Antibody Fv designs against a Stappiaceae response regulator

The target was a response regulator transcription factor from Stappiaceae, possibly just one domain of it. The site was mostly helical, with a few loop residues.

Target sequence: MDGIAGAYFCERESFDEKLLDDADGFTTRTEGIAPGLKVLSTRQREIVRLASEGLLNKQIAWQLGITVATVKAHMSLAIERLSARNRTHAVAIYVRETLTR

Starting Fv: VH: QVQLQQSGPELVKPGVSVKISCKASGYTFDLYHMYWVKQRPGQGLEWIGWILLGEDKIKYNEKFKGKATLTADTSSSTASMQLSSLTSEDSAVYFCARRDSAGLAYWGQGTSVTVSS VL: DIVLTQSPASLAVSLGQRATISCRASESVYYLVYDNLNWYQQKPGQPPKLLIYRASNLESGIPARFSGSGSRTDFTLTINPVEADDVATYYCQQDNESSTTFGSGTKLEIK

The starting Fv gathered around the target's helical W62 and Q63, with its heavy chain along the G65–T67 loop and its light chain reaching R49, E53 and L55. Numbering is sequential along each chain; binder residues are marked heavy or light, and unmarked residues are the target's. All structures and outcomes were computed predictions, and none was confirmed by experiment. Each design was made from the best so far, the incumbent.

The first design made light Y34→Q in CDR-L1, where the tyrosine hydrogen-bonded to E46 and R49 and rested against Q63. Carrying this change, the binder was predicted to attach about as firmly, so the starting Fv stayed. The glutamine traded those contacts for a hydrogen bond to Q63, while light L32 reached W62 and Q63. Gains and losses may have cancelled.

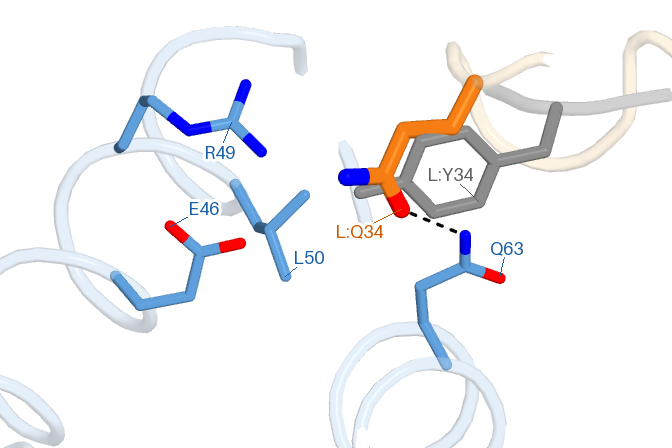
Light Y34→Q with the old side chain in gray, the new one in orange, and target E46, R49, L50 and Q63 in blue. Each close-up shows one of several predicted models, with close polar atoms joined by dashes; only those that persist from model to model count as bonds in the text.

Heavy Y27→F removed the hydroxyl from a CDR-H1 residue with no consistent target contact. I called it neutral for predicted binding and set it aside. The phenylalanine only grazed D22, probably too peripheral a contact to matter.

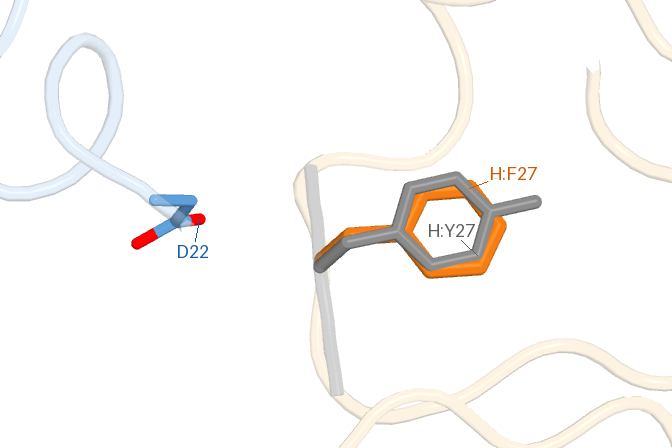
Heavy Y27→F near target D22, with the old binder laid onto the new pose.

Heavy Y32→I replaced a CDR-H1 ring that lay against I66. The variant was annotated as affinity-enhancing in the prediction and became the incumbent. The isoleucine touched both I66 and T67, and the shifted pose brought light L32 onto W62, although heavy L31 lost its backbone hydrogen bond to T67 and heavy E55 its packing there. The branched side chain may have let the Fv settle more favorably against the loop.

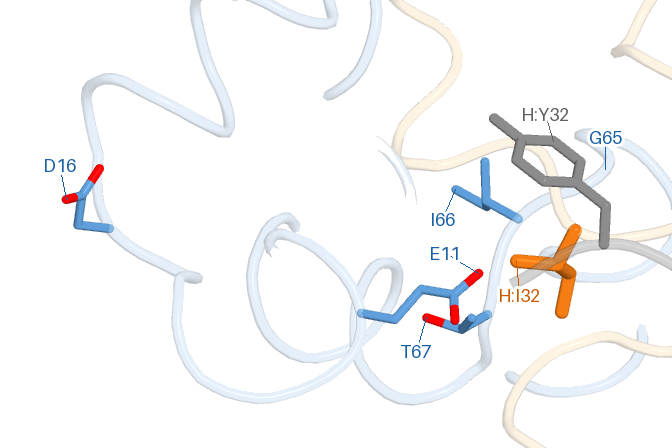
Heavy Y32→I with target E11, D16, G65, I66 and T67.

Heavy H33→Y enlarged the neighboring CDR-H1 residue, which leaned on W62. As a result, modelled affinity was neither clearly gained nor lost, and the incumbent stood. The tyrosine kept W62 and added G65, and heavy I32 formed a backbone hydrogen bond with G65. These gains were perhaps offset as heavy E55 lost its bond to the V68 backbone and light D95 left W62.

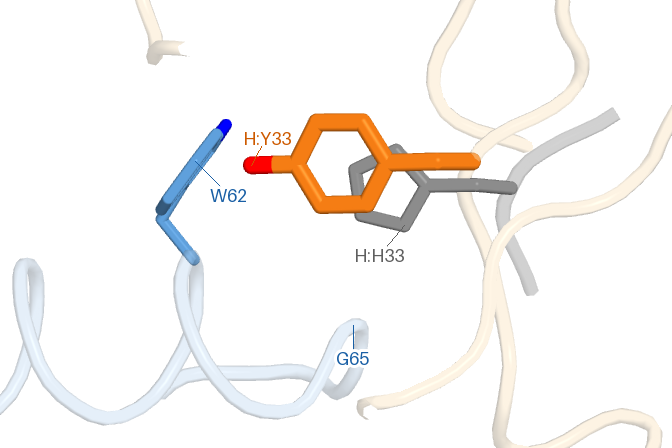
Heavy H33→Y with target W62 and G65.

The next design combined heavy H33→Y/light N36→Q/light D95→N. Heavy H33 and light D95, in CDR-L3, touched W62, while light N36 in CDR-L1 hydrogen-bonded to Q63. By prediction, the combination likely made a tighter binder than the incumbent, and all three changes were carried forward.

Heavy Y33 met W62 and G65, light Q36 kept the Q63 bond while reaching W62, and light N95 stayed on W62. A longer amide and the removal of a negative charge plausibly made a better pocket for the tryptophan. Since heavy H33→Y alone had been neutral, at least one light change seemed necessary, but the individual shares could not be separated.

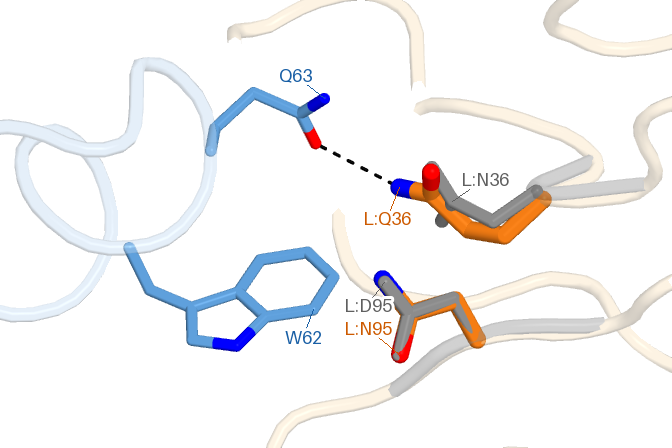
Light N36→Q/light D95→N with target W62 and Q63, the old binder laid onto the new pose.

Heavy L31→I/I32→L/R99→T altered CDR-H1 and CDR-H3 together. Heavy L31 brushed F9 and L64–I66, heavy I32 touched I66 and T67 with a backbone bond to G65, and heavy R99 lay against W62 and hydrogen-bonded to its backbone. The binder bearing these changes was predicted to engage less tightly than the incumbent and was dropped.

Heavy I31 remained marginal, heavy L32 lost I66, and heavy T99 merely skimmed G65, while heavy A102 gained contacts with W62 and Q63. Losing the arginine's long reach to W62 was a plausible cost, though no design isolated it.

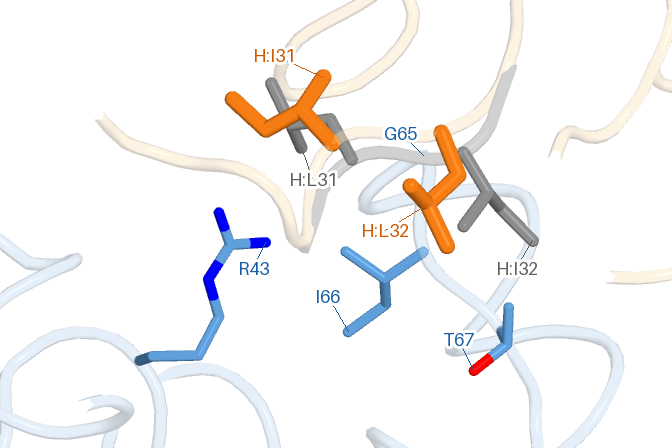
Heavy L31→I/I32→L with target R43, G65, I66 and T67, the old binder laid onto the new pose.

Light V33→N put a polar amide in CDR-L1 where valine had rested on E53. Carrying it, the binder was expected to attach far less firmly, and the valine stayed. The asparagine hydrogen-bonded to E53, while light Y34 lost its bond to E46. The new bond probably failed to repay the lost nonpolar packing and the cost of stripping water from an amide.

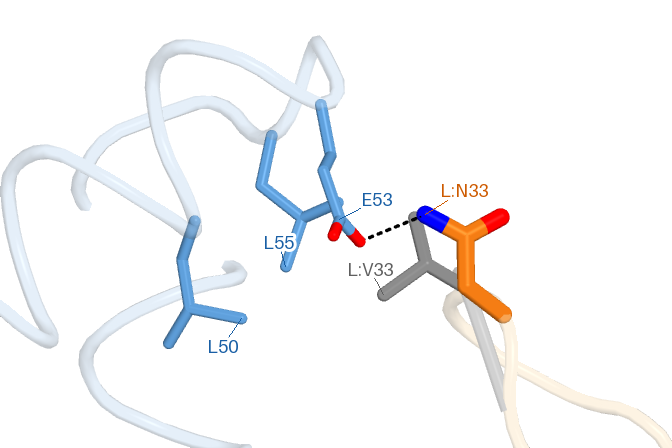
Light V33→N with target L50, E53 and L55.

Heavy E55→D shortened a CDR-H2 acid that, in this incumbent, only grazed T67 and V68. I called it neutral for modelled binding and did not keep it. The aspartate had no lasting contact, but there had apparently been little to lose. Light Y34 again lost its E46 bond, suggesting that this loss alone had not caused the previous design's large drop.

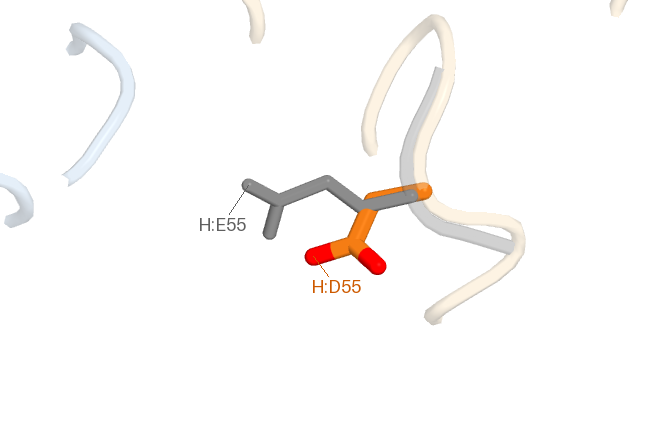
Heavy E55→D with the old binder laid onto the new pose and no target residue near enough to draw.

Light N96→F placed a ring at a CDR-L3 position in faint contact with W62. The variant was annotated as affinity-lowering in the prediction and was discarded. The phenylalanine found no stable partner, and neighboring light E97 came off W62. The bulk may have disturbed this side of the tryptophan's pocket.

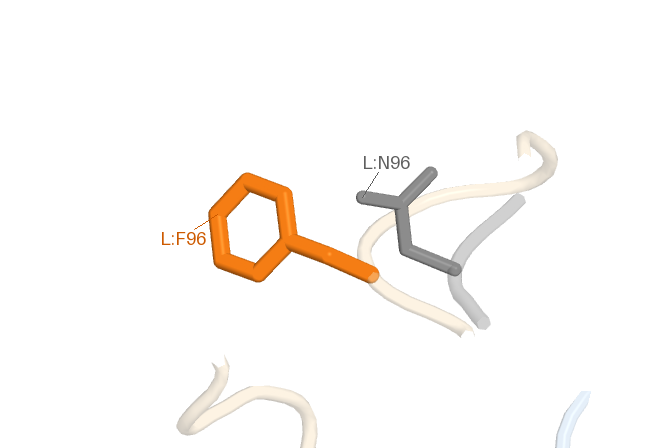
Light N96→F with the old binder laid onto the new pose and no target residue near enough to draw.

Heavy I32→Y restored the starting residue where isoleucine touched I66 and T67 and shared a backbone bond with G65. As a result, predicted affinity was gained, and this design became the incumbent. The tyrosine lay against I66 and hydrogen-bonded to R43, a bond absent from the starting complex. Heavy L31 regained its backbone bond to T67, and heavy L52 and heavy E55 closed onto T67, while heavy Y33 left W62.

The preference at heavy position 32 had therefore reversed. The three intervening changes probably favored a pose in which the tyrosine hydroxyl could find a partner.

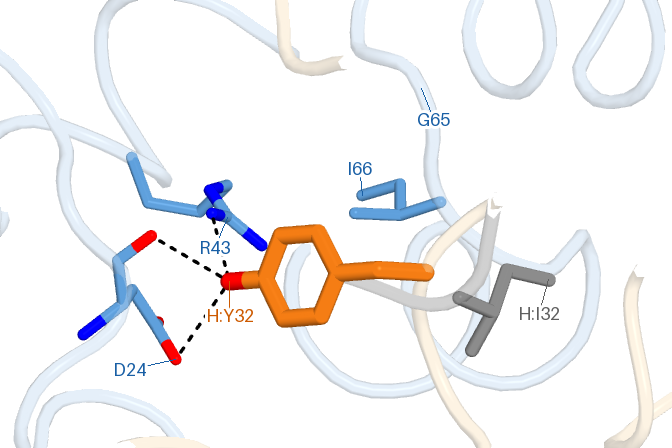
Heavy I32→Y with target D24, R43, G65 and I66, the old binder laid onto the new pose.

Heavy L52→E/L53→V/E55→D reworked CDR-H2. Heavy L52 and heavy E55 touched T67, the latter now also bonding to the V68 backbone, while heavy L53 had no regular partner. By prediction, the set likely made a far looser binder than the incumbent, and it was rejected.

Heavy E52 still met T67 and heavy V53 stayed clear of the target, but heavy D55 lost the V68 bond and kept only glancing contacts. A charge at a nonpolar contact, an acid too short to reach, or repulsion between the two could have contributed.

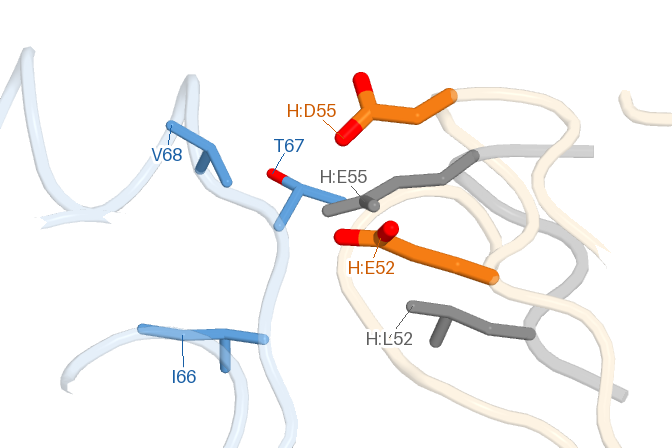
Heavy L52→E/E55→D with target I66, T67 and V68.

Heavy Y33→R exchanged the ring lying on G65 for a flexible, positively charged side chain. The binder bearing it engaged less tightly than the incumbent in the model, so the tyrosine stayed. The arginine only brushed A61, W62, G65 and I66. Heavy S101 lost its backbone bond to L64, though heavy R99 gained a bond to the Q63 backbone. A flat ring probably suited the exposed glycine backbone better.

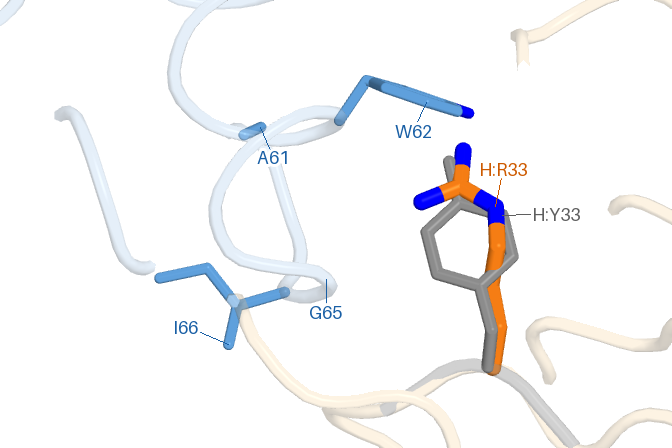
Heavy Y33→R with target A61, W62, G65 and I66, the old binder laid onto the new pose.

Light V33→F enlarged the valine, which by now touched both E53 and L55. Carrying this change, the binder was predicted to attach less firmly, and it was not retained. The phenylalanine kept E53 but lost L55, and heavy S101 picked up a hydrogen bond to D24. Together with the asparagine result, this suggested a spot suited to something both small and nonpolar.

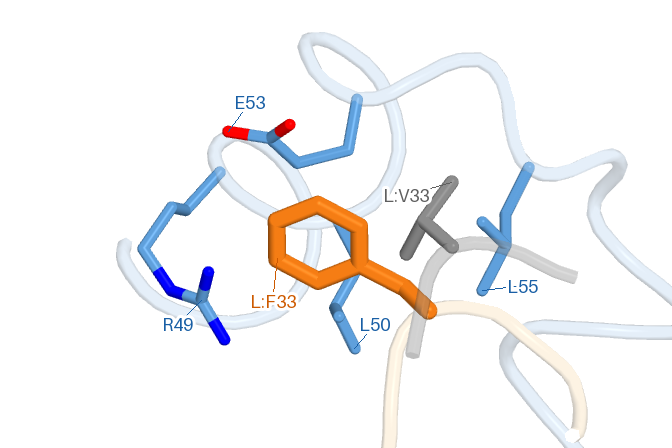
Light V33→F with target R49, L50, E53 and L55.

Heavy L53→G removed a CDR-H2 side chain that had no persistent contact with the target. I called it neutral for predicted binding, and the incumbent stood. The glycine found no partner either, consistent with a position outside the interface.

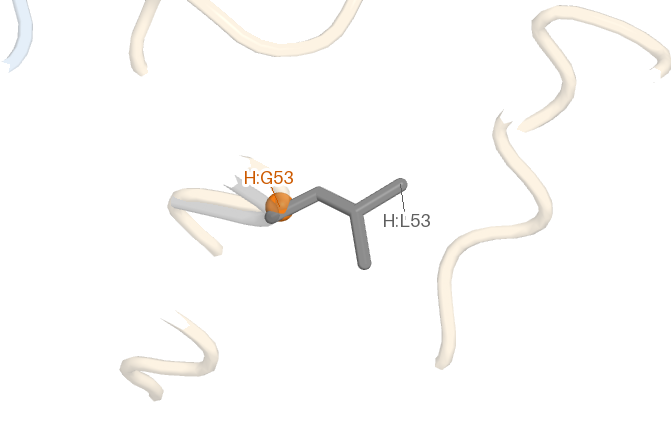
Heavy L53→G with the old binder laid onto the new pose and no target residue near enough to draw.

Heavy D100→Y/light Q36→Y/light N96→Y introduced three tyrosines. Heavy D100 in CDR-H3 skimmed Q63–G65, light Q36 touched W62 and bonded to Q63, and light N96 grazed W62. The variant was annotated as strongly affinity-lowering in the prediction and was dropped. The complex could not be placed reliably, so no contacts could explain the result. Crowding around W62 and Q63 was only a guess.

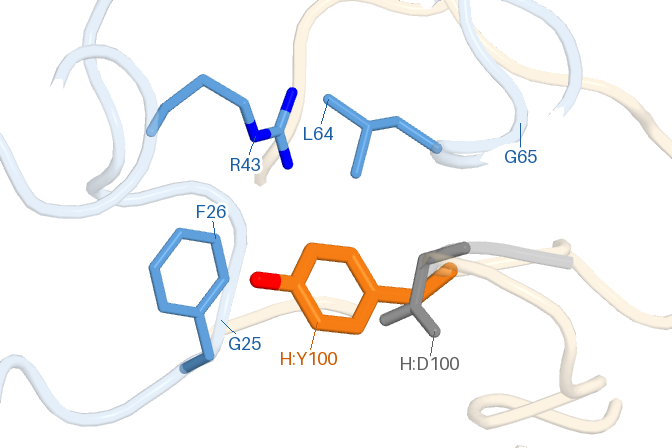
Heavy D100→Y with target G25, F26, R43, L64 and G65.

Heavy E55→T replaced the glutamate that lay against T67 and bonded to the V68 backbone. As a result, computed affinity was lost, and the glutamate stayed. The threonine made only faint contact with T67 and was probably too short to reach V68. Length seemed to matter when that bond was present, which would explain why aspartate had been tolerated in an incumbent lacking it.

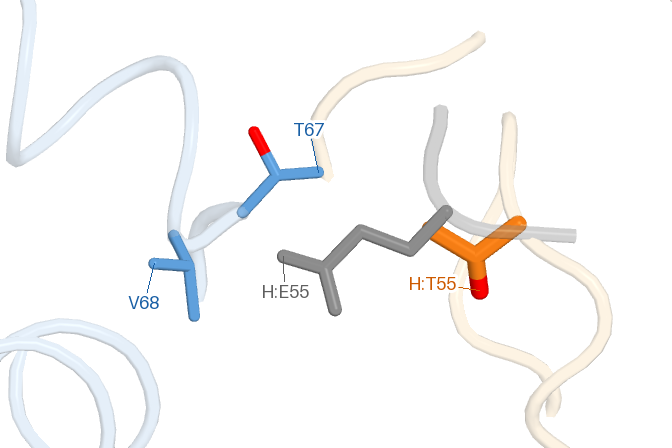
Heavy E55→T with target T67 and V68.

Heavy Y33→L put an aliphatic side chain in place of the ring on G65. By prediction, it likely made a looser binder than the incumbent, and it was set aside. The leucine still touched G65 and added a backbone bond to it, while heavy R99 bonded to the Q63 backbone. These contacts did not explain the loss, although a preference for a ring fitted every residue tried here.

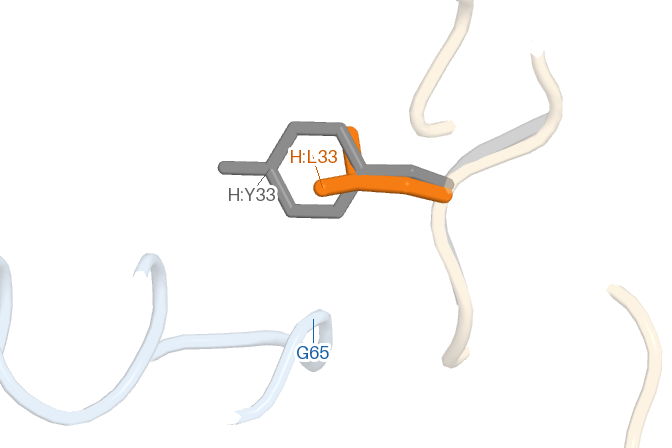
Heavy Y33→L with target G65, the old binder laid onto the new pose.

Heavy L53→R added a positive charge where the leucine made no regular target contact. The binder bearing it was predicted to engage about as tightly as the incumbent, which stayed. The arginine also found no partner, though heavy L31 met F9 as the pose shifted. As with glycine, the position seemed to matter little.

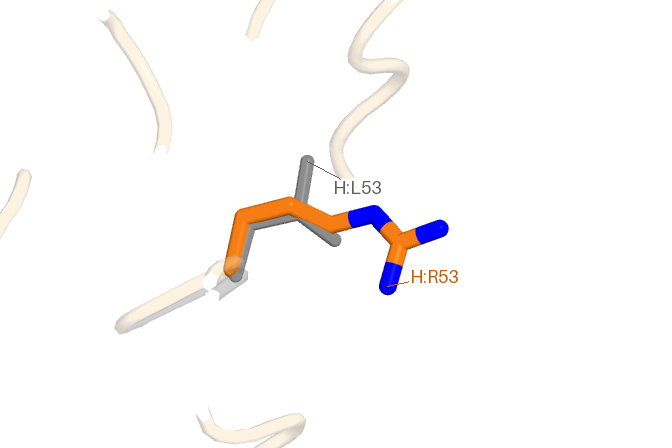
Heavy L53→R with the old binder laid onto the new pose and no target residue near enough to draw.

The best design overall was the incumbent left by restoring heavy Y32. It differed from the start by heavy H33→Y/light N36→Q/light D95→N and was predicted to bind far better, with a confidently modelled interface.

Final Fv: VH: QVQLQQSGPELVKPGVSVKISCKASGYTFDLYYMYWVKQRPGQGLEWIGWILLGEDKIKYNEKFKGKATLTADTSSSTASMQLSSLTSEDSAVYFCARRDSAGLAYWGQGTSVTVSS VL: DIVLTQSPASLAVSLGQRATISCRASESVYYLVYDQLNWYQQKPGQPPKLLIYRASNLESGIPARFSGSGSRTDFTLTINPVEADDVATYYCQQNNESSTTFGSGTKLEIK

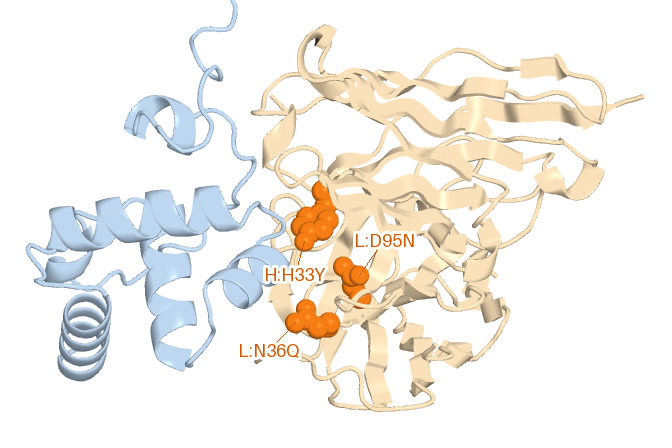
The whole final complex, with the target in pale blue, the binder in pale orange and the side chains that differ from the start as orange spheres.

The predictions favored a binder that surrounded W62 and held the adjoining loop. Heavy R99 and light Y31, light L32, light Q36, light N95 and light E97 enclosed the tryptophan, with the neutral amides at light 36 and 95 favored as a set with heavy Y33. Light Q36 also bonded to Q63, and light Y34 to R49, though glutamine had served about equally at light 34 in the starting Fv. Beside E53 and L55, light 33 did best as a small, nonpolar valine.

Along the loop, the predictions favored an aromatic ring at heavy 33 over G65, a glutamate at heavy 55 long enough to reach the V68 backbone, and, once the three retained changes were present, a tyrosine at heavy 32 reaching R43. Heavy L31 and heavy S101 supplied backbone bonds to T67 and L64, and heavy L52 rested on T67. Heavy 27 and heavy 53 tolerated the single changes tried. The predictions disfavored polarity or bulk at light 33, arginine or leucine at heavy 33, and a large ring at light 96. They also went against the combinations that removed heavy R99, put a charge at heavy 52, or added several tyrosines near W62 and Q63.